The target was bacterial thioredoxin, a small protein that reduces disulfides in other proteins. The site comprised the loop carrying its active-site tryptophan, the start of the following helix, and a neighbouring loop.

Target sequence: MAENIVVLSDANFDNEVGQSDLPVLVDFWAPWCGPCLMVAPVVEKLAEEYKGKCKFGKLNVDENPVTAGRFGIRSIPTLILFKDGQIVDKVIGAVPKETIEEMIKKAL

Starting minibinder, 76 residues: SEELEEQIEIIAEFMRELGFSEESVRLQVKWLRELRDPRQARGYVEEARESAENTKDERVREFIEALIEYVEDLLN

All structures and binding outcomes here were predictions, with no experiment behind them.

Target W32 was the hub, contacted by binder M15, F20, Q28, Y44, F63, I64 and L67. Binder Q28 hydrogen-bonded to the backbone of target W32 and G34, while binder W31 lay against target G34, P35 and M38. Binder G19, S21 and S24 made hydrogen bonds to the target's R74–I76 loop. This design was the first running best.

Think of S24N/Q28E/E47L as a large predicted downgrade to binding. Binder N24 kept the serine's contacts and L47 reached target L37, but E28 lost the bond to the target W32 backbone, and binder S21 lost its bond to target S75. Glutamate lacks glutamine's hydrogen-bond donor, a plausible cause that this design did not isolate.

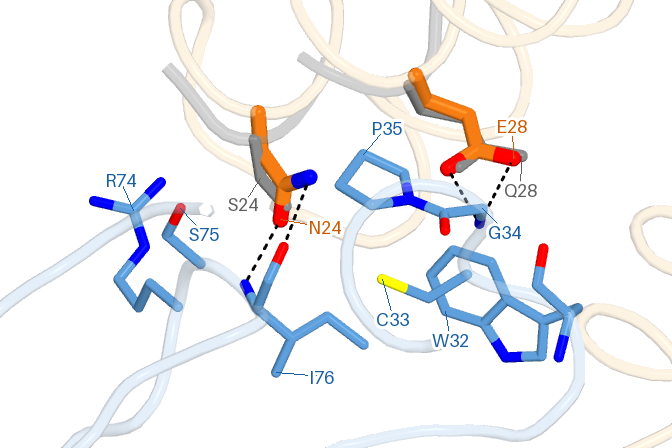
Q28E and S24N near target W32, G34 and I76, with old side chains gray, new ones orange and target residues blue. The close-ups each come from a single predicted structure, whose polar contacts are dashed; the description keeps to bonds found in a majority of the models.

S24N/G43F/L67Q left the binder's predicted hold on the target much looser. Binder S24 had bonded to the target I76 backbone and L67 had rested on target W32, while G43 had no stable partner. The variant could not be placed reliably, so no new contacts explained the loss.

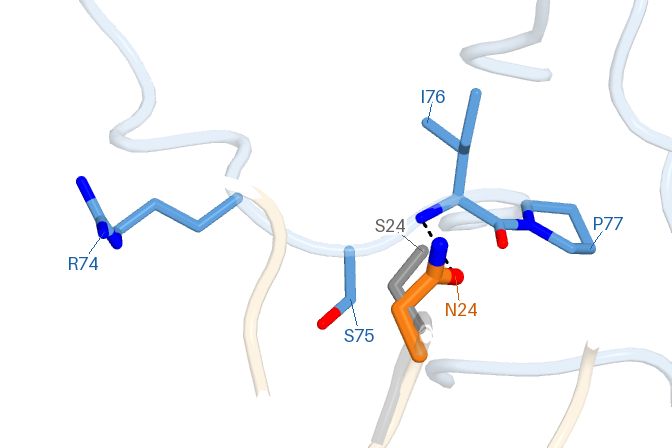
S24N beside target R74, S75, I76 and P77.

Introduced into the binder, L27F/E47Y/L67A compromised the predicted affinity. Binder position 27 traded target P35 for I92 and G93, and binder Y47 reached target W29 and L37, but A67 fell short of target W32. The new aromatic contacts perhaps could not repay the loss at the centre.

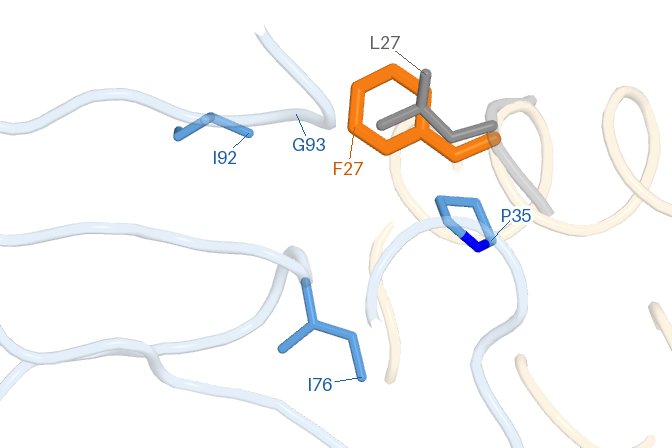
L27F with target P35, I76, I92 and G93.

For E23D/L27I/Y44L, the model expected binding to fall sharply. Binder D23 made no stable contact, and I27 still met target P35. Binder L44 touched target W32 and L37 but had no hydroxyl to keep the tyrosine's bond to the W32 backbone. The bond from binder G19 to target R74 also went, so lost polar contacts may have contributed.

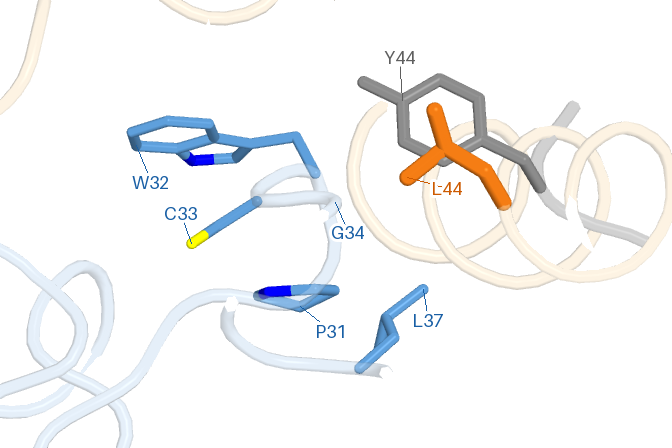
Y44L near target P31, W32, G34 and L37.

With S21W/Q28H/W31H, computed binding came out far weaker than for the running best. These mutations replaced two hydrogen-bonding side chains and the large ring covering target G34, P35 and M38. No dependable complex emerged to show which mattered most.

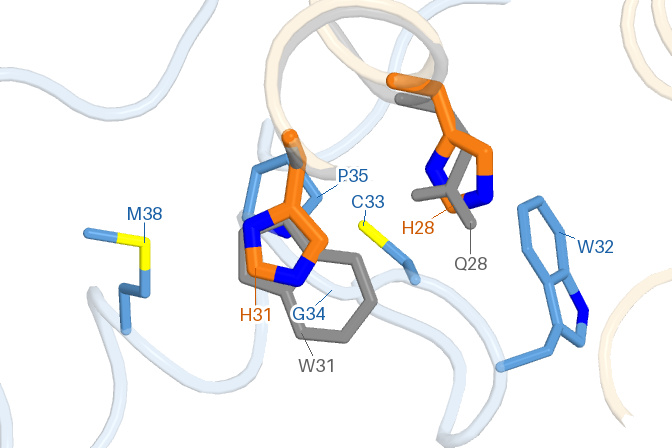
Q28H and W31H near target W32, G34, P35 and M38.

In the Y44H/E47A/S51G variant, the modelled interaction was greatly weakened. All three side chains on binder helix 3 shrank, including Y44 beside target W32 and S51 beside target P31. That may have stripped too much from this face, though the variant's position was uncertain.

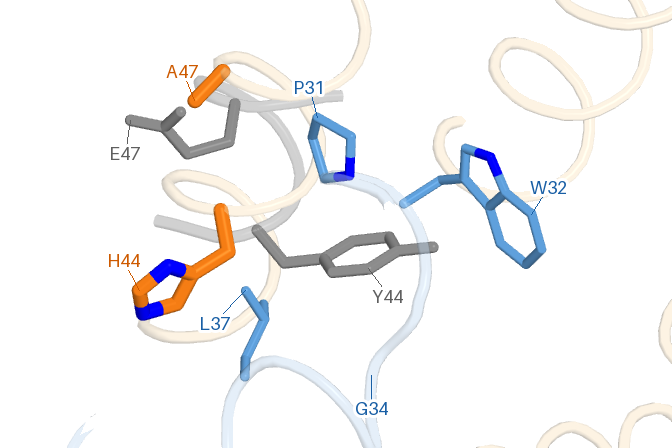
Y44H and E47A, laid onto the earlier design's pose, near target P31, W32 and L37.

F20I alone amounted to a severe downgrade in predicted binding. The binder's loop phenylalanine had bridged target W32 and I76, and isoleucine gave no convincing arrangement. In this sequence background, the smaller, branched side chain apparently could not stand in for the ring.

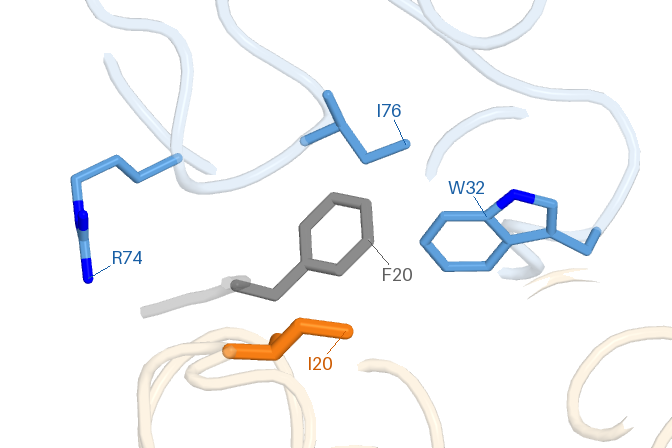
F20I with target W32, R74 and I76.

L67F left the computed grip on the target much looser. The leucine on binder helix 4 had sat against target W32, and a rigid phenyl ring may have been too bulky there. Without a trustworthy pose, crowding remained a guess.

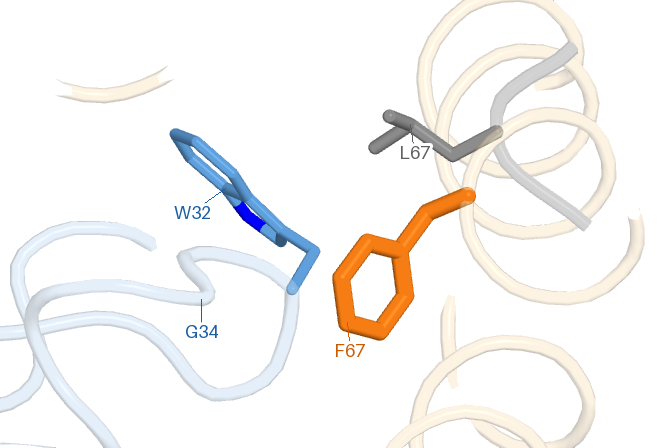
L67F beside target W32 and G34.

Once introduced, G43F/E58P/F63L improved the predicted affinity and became the running best. Binder L63 kept the contact with target W32, while neither F43 nor P58 consistently touched the target. Binder V60 gained target D62, and binder W31 lost target M38. These contacts did not readily explain the gain. Replacing a helical glycine and placing proline near the start of helix 4 might have steadied the fold.

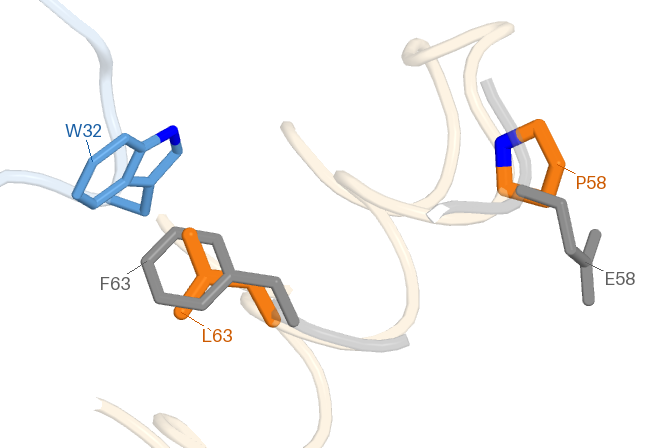
F63L and E58P with target W32.

For F20I/S24N/W31F, binding was expected to rise, and all three mutations were carried forward. Binder I20 kept target W32 but gave up I76, while binder N24 touched W32 and retained the bond to the I76 backbone. Binder F31, Q40 and F43 now gathered around target M38, with F43 also reaching target P41, although binder S21 let go of target R74 and S75. F20I had failed alone, so its effect seemingly depended on its neighbours.

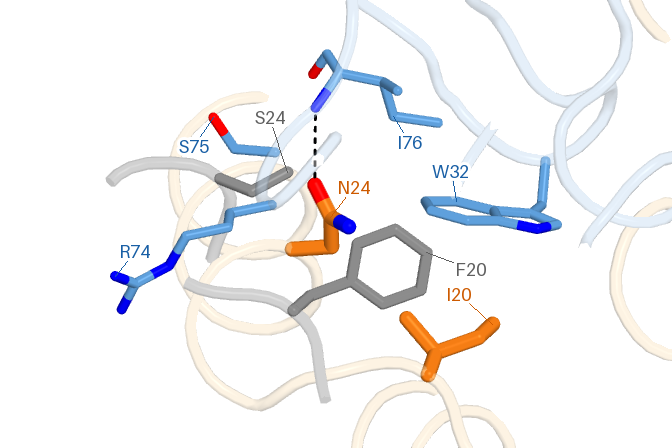
S24N and F20I near target W32, R74, S75 and I76.

With I20Y/T55L/L63W, predicted binding came out far weaker than for the running best. Binder I20 and L63 had both flanked target W32, whereas T55 had only grazed target P31. Two large aromatics may have overfilled the space around the tryptophan, but there was no reliable structure to check.

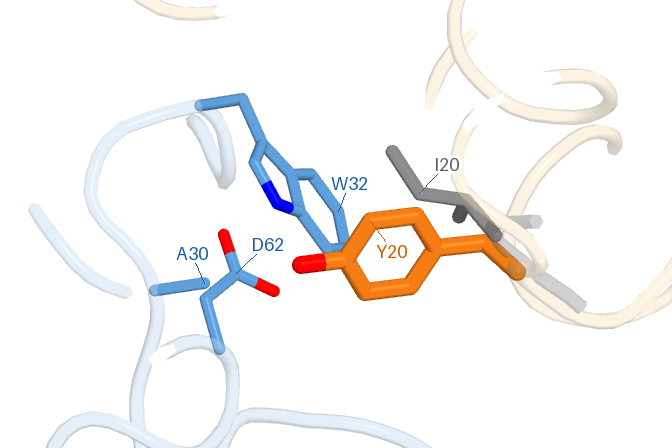
I20Y, laid onto the earlier design's pose, near target A30, W32 and D62.

In the I20F/N24S/F43G variant, which restored three starting residues, the computed interaction was much weakened. Binder G19 and S21 recovered their bonds to the target's R74–I76 loop. However, binder position 43 lost target M38 and P41, and binder Q40, E47 and I64 lost target M38, L37 and P31, respectively. This suggested that covering the target helix was worth more than those loop bonds.

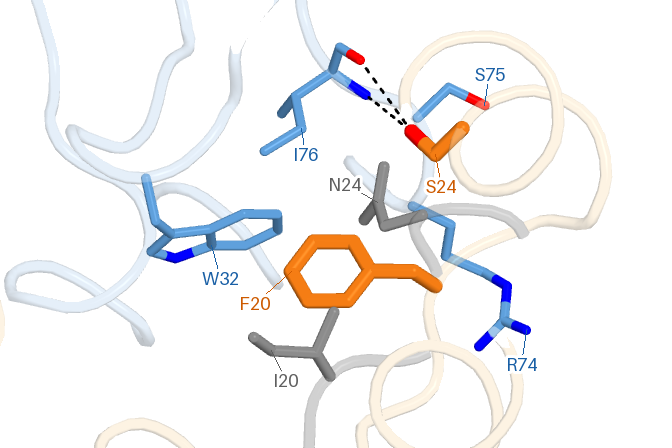
N24S and I20F near target W32, R74, S75 and I76.

Think of L67Q as a predicted upgrade, one that became the running best. Where leucine had simply leaned on target W32, the glutamine hydrogen-bonded to its backbone. Binder I64 also gained target W32, and binder S51 gained target L37. An amide with this reach probably satisfied a backbone group that leucine could not. The same mutation had failed alongside S24N/G43F in the starting design, so background again appeared to matter.

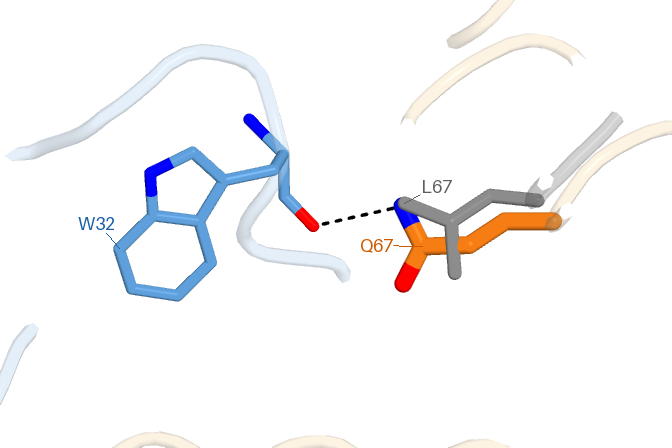
L67Q beside target W32.

R39E left the predicted hold about as it was, and was not kept. Neither side chain at this position on binder helix 3 made a lasting target contact, which probably explained why reversing the charge mattered so little.

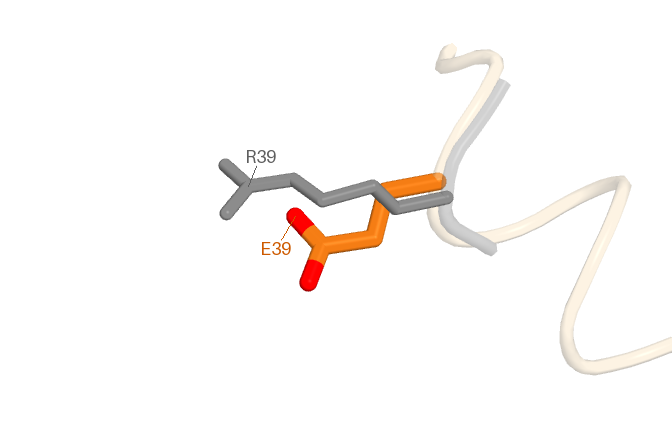
R39E, with no target residue close enough to be drawn.

Introducing Q28E/Y44G/Q67N badly compromised the modelled affinity. Binder E28 kept its bond to target G34 but lost the one to the W32 backbone, as did the shorter N67. Binder G44 gave up the tyrosine's packing, by then against target G34. Both designs containing Q28E thus lost the same bond and fared poorly, though neither tested it alone.

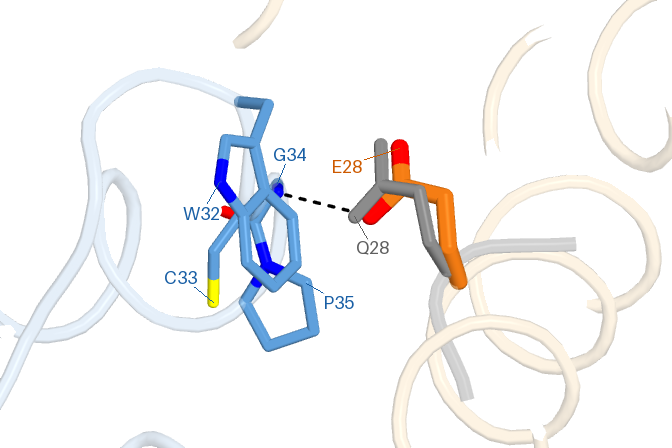
Q28E near target W32, C33, G34 and P35.

For E47D/A48M/I64R, the model expected a steep fall in binding. Binder E47 had lain against target L37, A48 had just brushed it, and I64 had covered target P31 and W32. A charged arginine in that nonpolar spot was a reasonable suspect, as was the larger methionine, but the complex was too uncertain to tell.

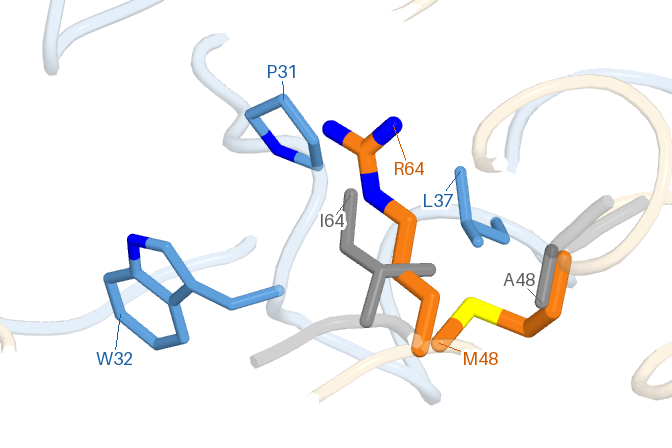
I64R and A48M near target P31, W32 and L37.

With E47F, computed binding came out weaker than for the running best. The binder's new ring kept target L37 and added P41, so the contacts did not account for the decline. A polar side chain may simply have suited this position better.

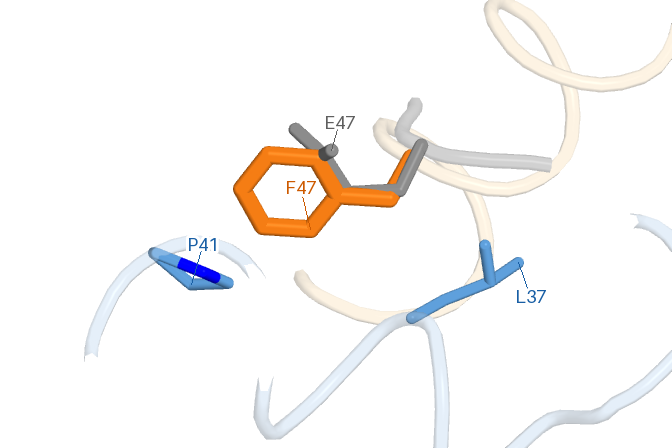
E47F beside target L37 and P41.

In the Q40I/E50Y/T55L variant, the predicted interaction was weakened. Binder I40 largely withdrew from target M38, which binder Y44 picked up, and Y50 only skimmed target M1. Binder L55 settled on target P31, while binder S51 lost both its bond to the P31 backbone and its contact with target L37. The leucine may have displaced a more useful interaction than it supplied.

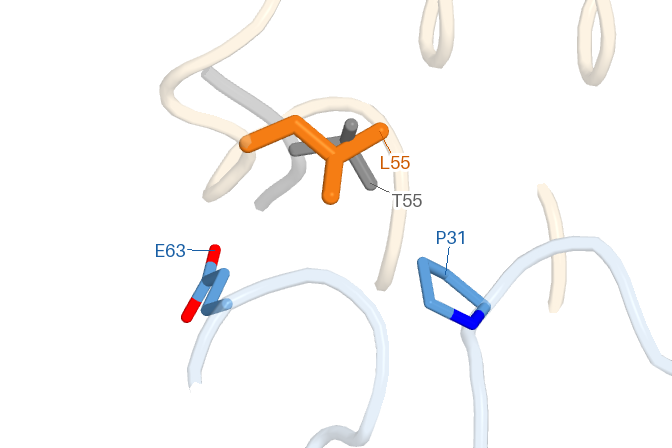
T55L with target P31 and E63.

N24F/E47V/S51W amounted to a large downgrade in predicted binding. Binder F24 spread over target W32, R74, S75 and I76, binder V47 stayed on target L37, and binder W51 met target W29 and P31. Yet the bonds to the target I76 and P31 backbones disappeared, and binder E23 left target S75. Added bulk seemed a poor exchange for those hydrogen bonds.

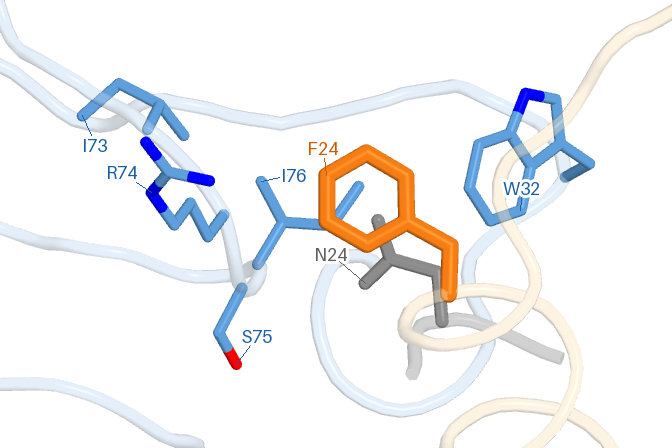
N24F near target W32, R74, S75 and I76.

The overall best was therefore the design reached with L67Q, carrying F20I/S24N/W31F/G43F/E58P/F63L/L67Q. It was predicted to bind far better than the start, with a confidently modelled interface.

Final sequence: SEELEEQIEIIAEFMRELGISEENVRLQVKFLRELRDPRQARFYVEEARESAENTKDPRVRELIEAQIEYVEDLLN

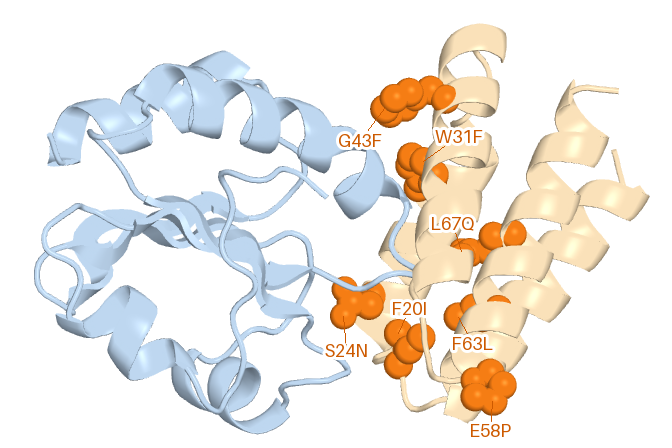
The whole final complex, with the target pale blue, the binder pale orange and side chains that differ from the start as orange spheres.

The predictions favored a binder that enclosed target W32 in medium-sized nonpolar side chains, here M15, I20, L63 and I64. Around these, they favored neutral polar groups reaching the target backbone: binder Q28 to target W32 and G34, Q67 to target W32, N24 to target I76, and S51 to target P31. Of these, only Q67 was shown to help on its own. The target helix was best covered by binder aromatics F31, F43 and Y44, lying across target G34, P35, M38 and P41, with binder Q40 and E47 alongside.

The predictions disfavored phenylalanine at binder positions 47 and 67 and, in combined mutations, added bulk or charge around target W32, glutamate at binder 28, short side chains at 44 or 67, and aromatics in place of the hydrogen-bonding residues at 24 and 51. More contact was not reliably better, and the favored residues were best treated as a set, since several failed in one background and were accepted in another.